Reading a nanobody interface on QueH, substitution by substitution

The surface this nanobody covers on epoxyqueuosine reductase QueH, from Desulfuromonadales, is mostly one face of a helix, where glutamates sit among aromatic rings, plus an adjoining strand and loops. The structures and outcomes below are all computed from predicted interfaces, and none is measured.

Target sequence: MENRKTSGDLRIPGGARRLVLHCCCAPCAGGILETLTGSGVEVFLFFYNPNIHPRDEYLRRKEEMKAFAARLGVVVVDADYAPEAWFGAVDGLEDTPERGERCQTCFRMRLEATAEYAEFHGFEVFATTLGISRWKDLEQVNAAGHAVAARHAGVSFWPVNWRKQGGAQRMLEVTRREGFYQQPYCGCVFSLRDANRRRVEKGQEIIDRDISECDA

Starting nanobody: QVQLQESGGGLVQAGGSLRLSCAASGRAFYGLSMGWFRQAPGKEREFVTAILRYFPSANYADSVKGRFTISRDNAKNTAYLQMNSLKPEDTAVYYCAGGNSGLIRREEDVDYWGQGTQVTVSS

The predicted pose of the binder on its target:
């Protein structure tokens, strides 16, 4: 028998019953959304991911997330793609390693937009699915969320570790059950570059994407 | 350096419509917050409307709600103000406002001002 939590068990800042949740893709968000909606929390799912390249990869991840959210009755806030803003923000950071300064800038940018939306619409809390990924540094994600919240007095960041208390297993179970697209790279053209460098070193096939639109 | 250029002002009869445009130039400025203020003769400049930079959520002064609509085209760095059901009380110089951060709610949030465009609503 599955042990399901109520919204009171989730320790949401201020006991909030609604929040804005940044997401990047269905596999990372799926288990989280089921947990939150099953606990009676009203979730506005904020999709702002100018870091996903090329546009076809962005659309694939977005459309899958929107389809799953619709089945759960979750509102999706479909923010402007705006990859030019992302490239401007990470200018000069192209060769930094993954989980370095480029990724920190990437997280701050996406969480800033989330906090702005939350504050504008009278939400008290924002959060993100980004930290559930084994590929991302949870401390780096939470540091970005705290830095953003310090600049937005009307909202609080929920620095939740989604992998705890069976969350990582739930993510995998929902991904398998739903047949979600499993991304072969984090999302940006530089993560694609780095993933392909590793694949070439191992004699593996590269991830083939048309990145001509990303000429910088 | 961002430069803002308004256009579309003019004379219109009460009940009419007018569309203002504000183009940002100088550099490609993604995520510039946009808004409109106005100043009637002898009055302080007042907030009219503003729009978020990444999603088209907008707020409006109570005096213009339901009559005015702000929009933006981020590819062109241009904001628009559609003004419908105009009243003589809407007569003012309209100023485009741009901000480097967050939501524009008051003059202190504005980093860049346009030169203003006159809107005159006759009875």
């Amino acid at each position: 028998m599955e042990n399901r939590k109520t919204s009171g068990d989730l320790r949401i800042p201020g006991g909030a019953r609604r929040l804005v949740l940044h997401c990047c893709c269905a596999p990372c968000a799926g288990g989280i959304l089921e947990t939150l909606t099953g606990s009676g929390v009203e979730v506005f799912l904020f999709f702002y991911n100018p870091n996903i390249h090329p546009r076809d990869e962005y659309l694939r991840r977005k459309e899958e997330m929107k389809a799953f959210a619709a089945r759960l009755g979750v509102v999706v806030v479909d923010a402007d793609y705006a990859p030019e803003a992302w490239f401007g923000a990470v200018d000069g950071l192209e060769d930094t390693p993954e989980r370095g300064e480029r990724c920190q800038t990437c997280f701050r940018m996406r969480l800033e937009a989330t906090a702005e939306y939350a504050e504008f619409h009278g939400f008290e809390v924002f959060a993100t699915t980004l930290g559930i990924s084994r590929w991302k540094d949870l401390e780096q994600v939470n540091a970005a969320g705290h830095a953003v919240a310090a600049r937005h007095a009307g909202v609080s960041f929920w620095p939740v570790n989604w992998r705890k208390q069976g969350g990582a297993q739930r993510m995998l179970e929902v991904t398998r059950r739903e047949g979600f697209y499993q991304q072969p790279y984090c999302g940006c053209v530089f993560s694609l570059r780095d993933a392909n460098r590793r694949r070439v070193e191992k004699g593996q096939e590269i991830i083939d994407r048309d990145i001509s639109e990303c000429d910088a | 350096q961002v430069q803002l250029q308004e256009s579309g002002g003019g004379l219109v009869q009460a009940g009419g419509s007018l569309r203002l445009s504000c183009a940002a130039s100088g550099r490609a400025f993604y995520g510039l917050s946009m808004g409109w203020f106005r100043q009637a003769p002898g009055k302080e400049r007042e907030f009219v409307t503003a729009i978020l930079r990444y999603f088209p959520s907008a707020n409006y002064a109570d005096s213009v709600k339901g009559r005015f609509t702000i929009s933006r085209d981020n590819a062109k760095n241009t904001a628009y103000l559609q003004m419908n059901s105009l009243k003589p009380e809407d007569t003012a110089v309209y100023y485009c406002a741009g901000g480097n951060s967050g939501l524009i709610r008051r003059e202190e949030d504005v980093d860049y001002w346009g030169q203003g465009t006159q809107v005159t609503v006759s009875s």

Numbering is sequential along each chain, not an antibody scheme. Initially CDR2 makes most of the contact, including a salt bridge from binder R53 to target E116. Each mutant is built on the incumbent, the best design so far, and compared with it.

Carrying Y to G at position 54, the modelled complex appears far less stable than the starting one. This CDR2 tyrosine rests against target Y48 and A113, and its backbone hydrogen bonds to that of D80. With glycine, no reliable pose emerges, which suggests the ring is an anchor. Y54 stays.

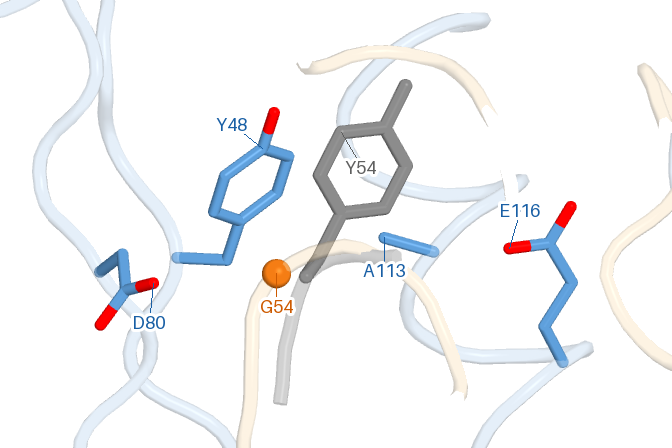
Y to G at position 54 near target Y48, D80 and A113, with the old side chain gray, the new one orange and target residues blue. Each close-up shows one of several predicted models, with close polar atoms joined by dashes; the text goes by what most predictions agree on, which may be fewer bonds.

F to T at position 55 is expected to improve binding. The phenylalanine lies across target V77, D78 and Y117, whereas threonine touches A79 and Y117. Next door, binder Y54 gains a hydrogen bond to target Y48 and contact with A82, so the smaller residue may let CDR2 settle better. This mutant becomes the incumbent.

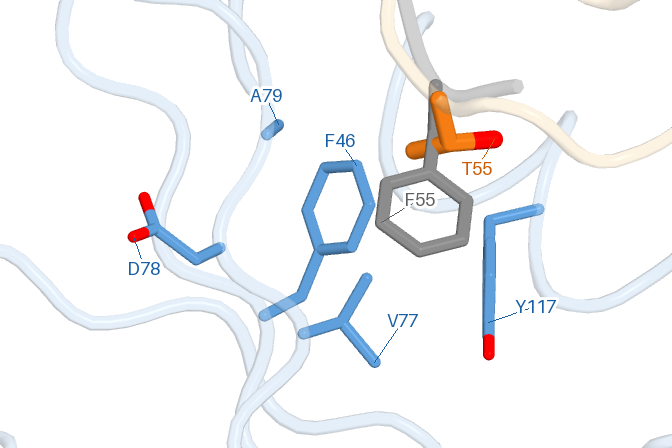
F to T at position 55, with target V77, D78, A79 and Y117.

L to R at position 52 versus the incumbent: predicted to be much weaker. The CDR2 leucine nestles against target Y117 and F120, and the arginine mutant cannot be placed with confidence. A long, charged side chain probably fits poorly against those rings, so leucine is kept.

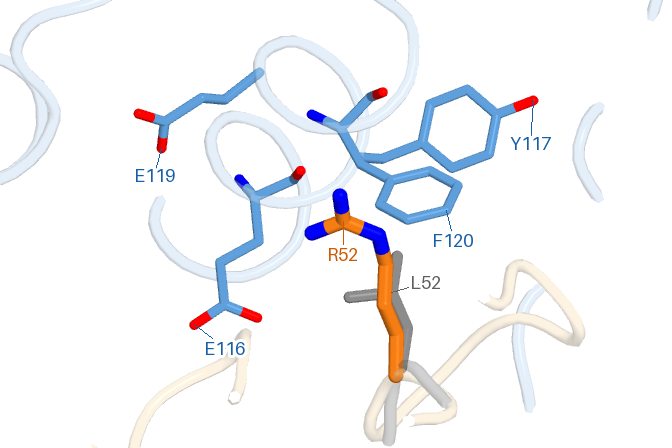
L to R at position 52, laid onto the earlier pose, with target Y117 and F120.

Changing S to D at position 57 does not appreciably alter predicted affinity. Serine, in CDR2, touches target F120 and hydrogen bonds to H121. Aspartate does both and leans further on H121, while binder Y54 loses its hydrogen bond to Y48. Either small polar residue seems to serve, and serine remains.

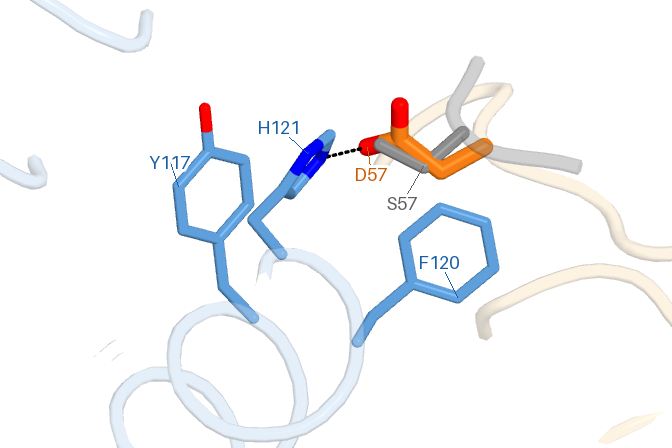
S to D at position 57, with target F120 and H121.

When you put in both S to N at position 33 and Y to F at position 54, predicted affinity rises. In CDR1, S33 has no steady contact, and asparagine just grazes target E116. F54 gives up the hydroxyl's bond to target Y48 but keeps the contacts with Y48, A82 and A113 and the backbone bond to D80. Binder L103 also reaches E119. Neither substitution can be credited alone, and both enter the incumbent.

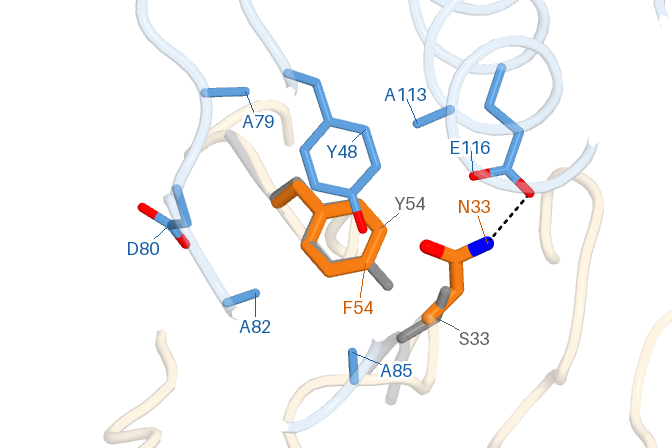
S to N at position 33 and Y to F at position 54, with target Y48, D80, A113 and E116.

With L to R at position 103, computed binding surpasses the incumbent's. This CDR3 leucine lies against target E116, E119 and F120, a largely acidic setting, and arginine forms a salt bridge with E119. The pose shifts: binder Y30 meets M109, A50 meets F120 and F54 meets E116, while Y30 and F54 leave A82 and T55 leaves Y117. Charge pairing and reseating plausibly both help. R103 is carried forward.

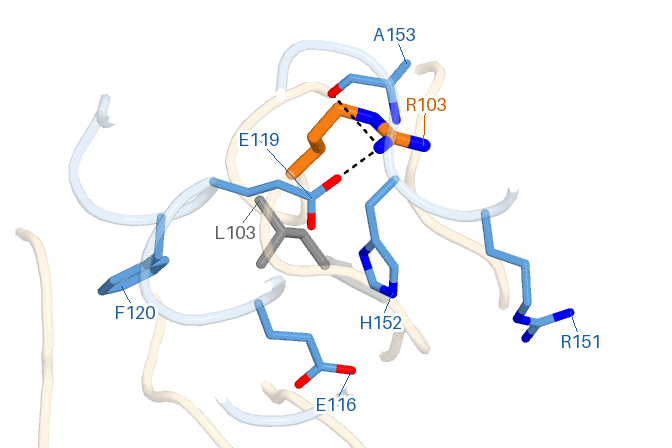
L to R at position 103, with target E116, E119 and F120.

Carrying Y to M at position 30, the modelled complex appears about as stable as the incumbent. The CDR1 tyrosine touches target M109, while methionine finds no steady partner, and binder R103 loses its bridge to E119. The contacts do not explain why these losses cost so little. Y30 is retained.

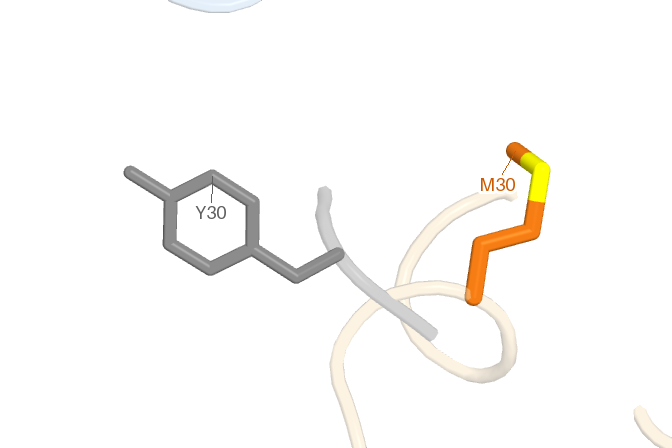
Y to M at position 30, with the old binder laid onto the new pose and no target residue close enough to draw.

N to K at position 33 is expected to weaken binding sharply. In the incumbent, N33 now hydrogen bonds to target E116. Lysine makes a salt bridge there, but the pose shifts: binder Y30 trades M109 for E84, F54 trades E116 for A82, and A50 leaves F120. The longer side chain seems to buy its charge pair at the expense of the surrounding fit. N33 stays.

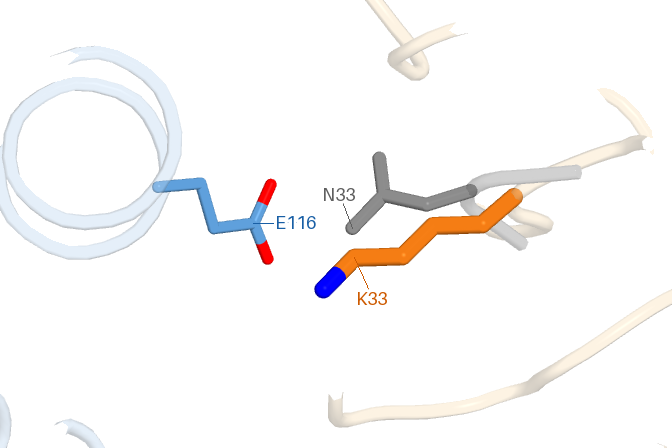
N to K at position 33, with target E116.

G to Y at position 102 with I to R at position 104, versus the incumbent: much weaker in the prediction. In CDR3, G102 hydrogen bonds through its backbone to target E119, and I104 brushes F120. Tyrosine lies on F120 without that bond, and arginine has no steady contact. Binder Y30, A50 and F54 lose M109, F120 and E116 respectively. This mutant cannot apportion the blame, and both substitutions are dropped.

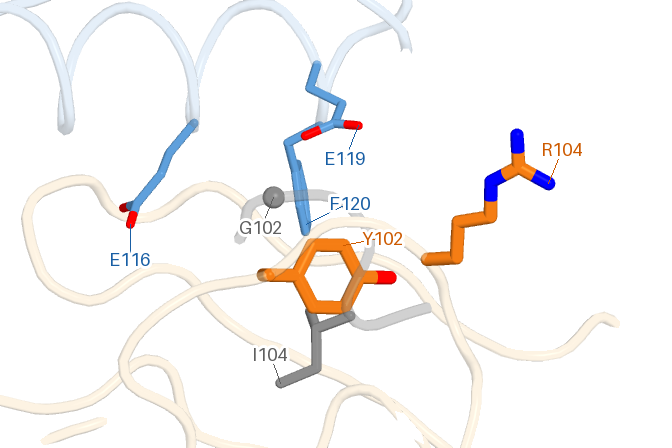
G to Y at position 102 and I to R at position 104, with target E119 and F120.

Changing S to T at position 101 leaves predicted affinity essentially unaltered. This CDR3 serine only skims target E116, E119 and H152, while threonine rests on H152. Binder R105 gains contact with F120 as S57 loses it. The extra methyl appears to fit without net benefit, so serine stays.

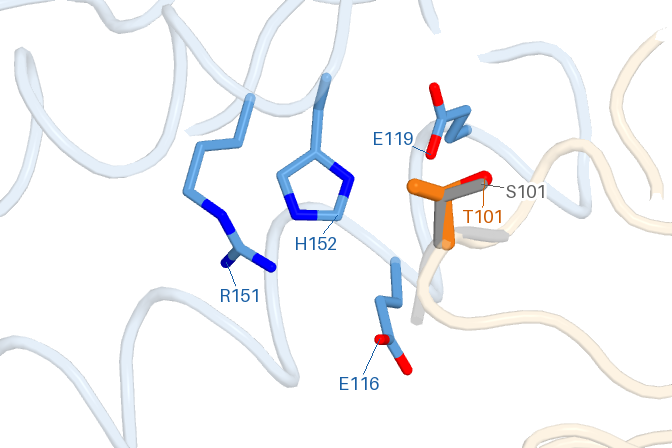
S to T at position 101, with target E116, E119 and H152.

When you put in T to P at position 55, predicted affinity falls steeply. Threonine now touches only target A79, and proline reaches F46, V77, A79 and Y117. However, binder F54 loses its backbone bond to D80 and its contacts with A113 and E116. Proline restricts the backbone and lacks an amide hydrogen, so it probably unseats its neighbor. T55 is kept.

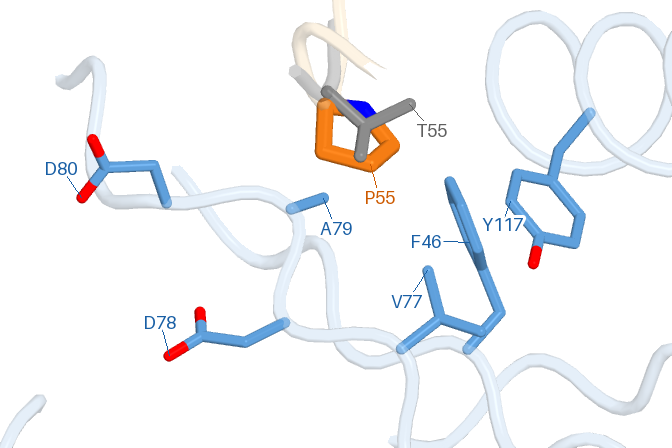
T to P at position 55, with target F46, V77, A79, D80 and Y117.

With S to K at position 101, computed binding trails the incumbent's by a wide margin. Like serine, lysine merely brushes target E119 and H152, and it forms no salt bridge. Meanwhile binder R103 loses its bridge to E119 and A50 leaves F120. A second positive charge may disturb this part of CDR3, though that is only an inference. The incumbent stands.

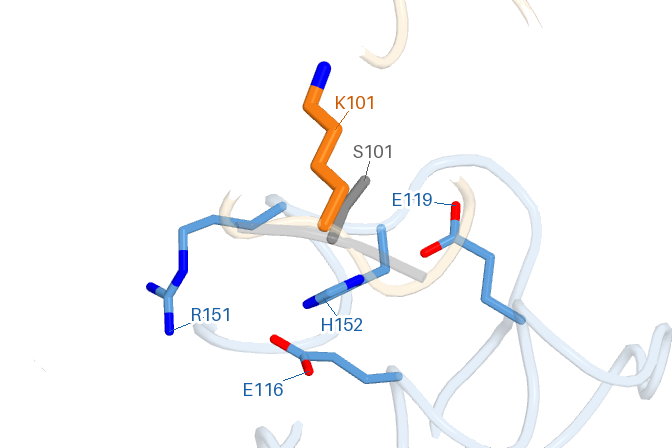
S to K at position 101, with target E116, E119, R151 and H152.

Carrying G to D at position 102, the modelled complex appears far less stable than the incumbent. Aspartate touches target E116, E119 and F120 and hydrogen bonds to H152, but glycine's backbone bond to E119 is gone. The new carboxylate also sits close to that of E119, so repulsion likely adds to the cost of fitting a side chain here. Glycine remains.

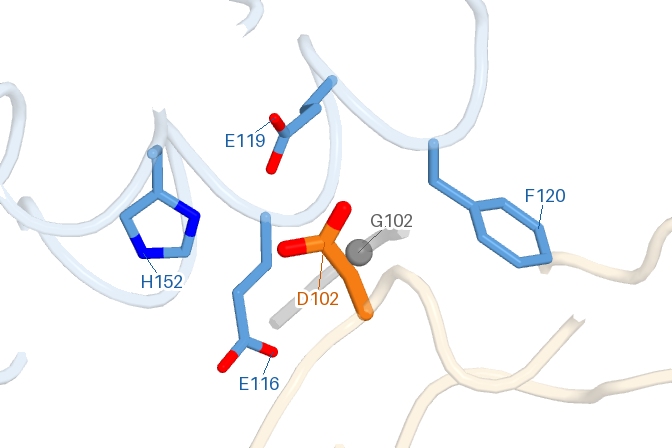
G to D at position 102, with target E116, E119, F120 and H152.

R to F at position 103 is expected to weaken binding. The ring lies against target E119 and F120 but cannot form arginine's salt bridge. Binder F54 trades E116 for A82, A50 leaves F120, and N59 loses its hydrogen bond to the F120 backbone. New contacts from binder T55 to Y117 and N74 to D80 apparently do not compensate. R103 is retained.

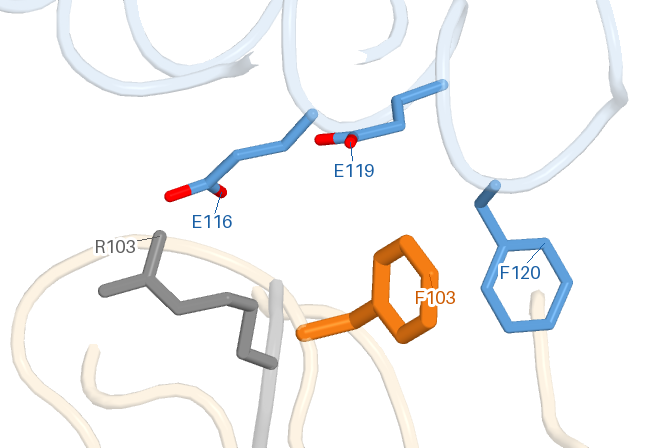
R to F at position 103, the old binder laid onto the new pose, with target E119 and F120.

G to Y at position 102, alone this time, versus the incumbent: predicted to be much weaker. Where glycine bonds to target E119, tyrosine yields no trustworthy pose, so it does harm even without the change at binder position 104. Since aspartate also fares badly, the site probably needs glycine's small size or backbone freedom. G102 stays.

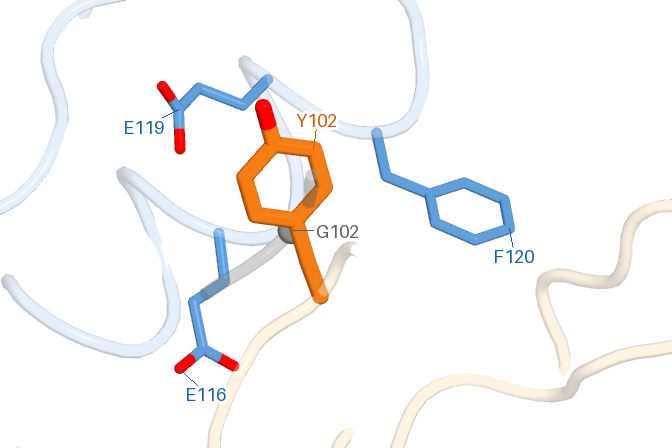
G to Y at position 102, with target E116, E119 and F120.

Changing R to Y at position 103 decreases predicted affinity. Tyrosine touches target E119 and F120, again without a salt bridge. The pose shifts, with binder Y30 moving from M109 to E84, F54 from E116 to A82, and A50 off F120, while the G102 backbone gains a bond to E116. A hydroxyl seems no substitute for the charge, and arginine is kept.

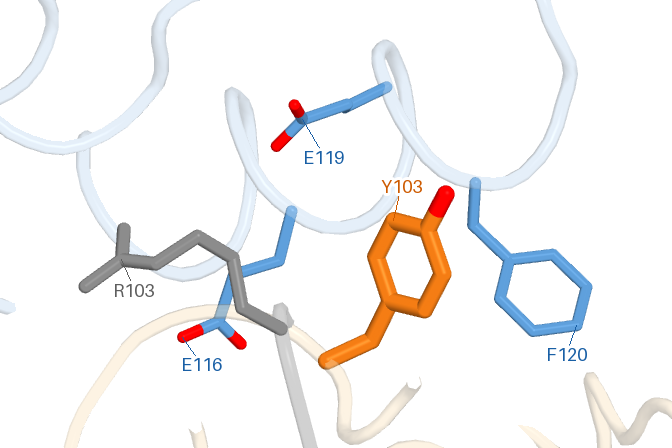
R to Y at position 103, the old binder laid onto the new pose, with target E116, E119 and F120.

When you put in F to G at position 54, predicted affinity drops heavily. Glycine preserves the backbone bond to target D80 but gives up the ring's contacts with Y48, E112, A113 and E116. Binder L52 gains E116, but Y30 leaves M109 and framework R72 loses a salt bridge to D80. The backbone bond alone seems insufficient, and F54 stays.

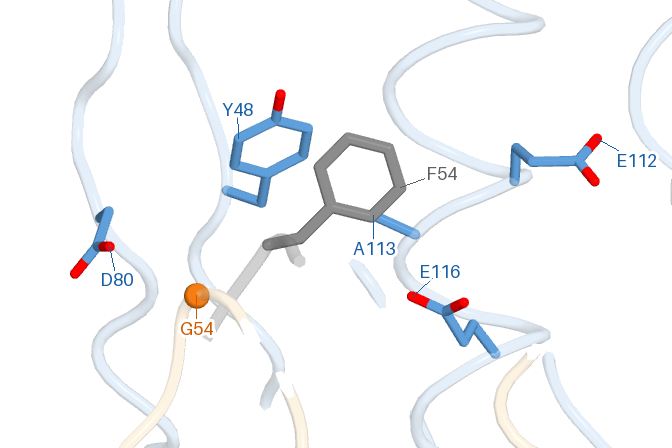
F to G at position 54, with target Y48, D80, E112, A113 and E116.

With S to H at position 101, computed binding resembles the incumbent's. Histidine grazes target E116, E119 and H152, as serine does, and also R151. Since a ring is tolerated, lysine's trouble here probably lies in its charge or reach more than its bulk. Serine remains.

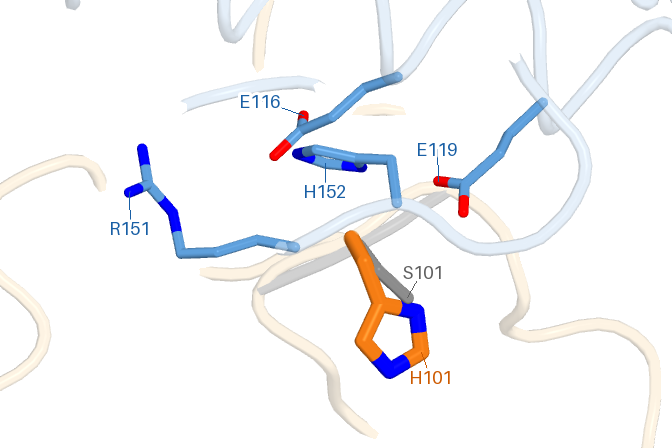
S to H at position 101, with target E116, E119, R151 and H152.

The best design overall carries S to N at position 33, Y to F at position 54, F to T at position 55 and L to R at position 103. Its interface is confidently modelled, and it is predicted to bind far better than the start.

Final nanobody: QVQLQESGGGLVQAGGSLRLSCAASGRAFYGLNMGWFRQAPGKEREFVTAILRFTPSANYADSVKGRFTISRDNAKNTAYLQMNSLKPEDTAVYYCAGGNSGRIRREEDVDYWGQGTQVTVSS

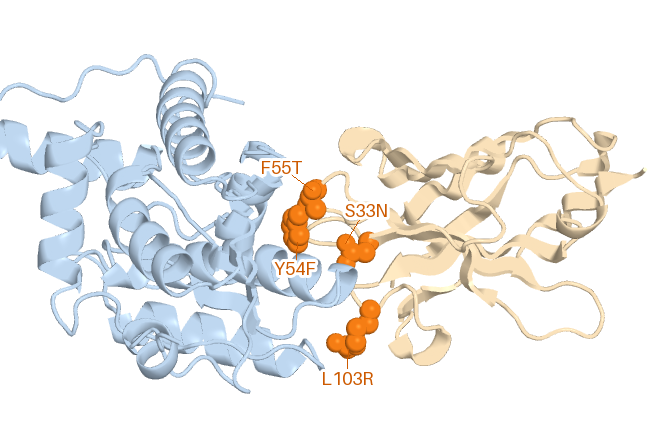
The whole final complex, with the target pale blue, the binder pale orange and side chains that differ from the start as orange spheres.

For this target, the predictions favor an aromatic ring at binder position 54, seated against target Y48 and A113 with its backbone bonded to D80, and a small residue such as threonine at 55. Around target F120, they favor leucine at binder position 52 and a small hydrogen-bonding residue at 57 for H121. Target E116 pairs with binder R53 and the short, neutral N33, while E119 is best served by glycine at 102 and arginine at 103. Binder positions 30 and 101 allow some latitude.

The predictions argue against glycine at binder position 54, proline at 55, arginine at 52, lysine at 33 or 101, aspartate or tyrosine at 102, and aromatic rings in place of R103. Although this helix is acidic, they favor added positive charge only where it pairs with a glutamate and lets the rest of the binder sit well.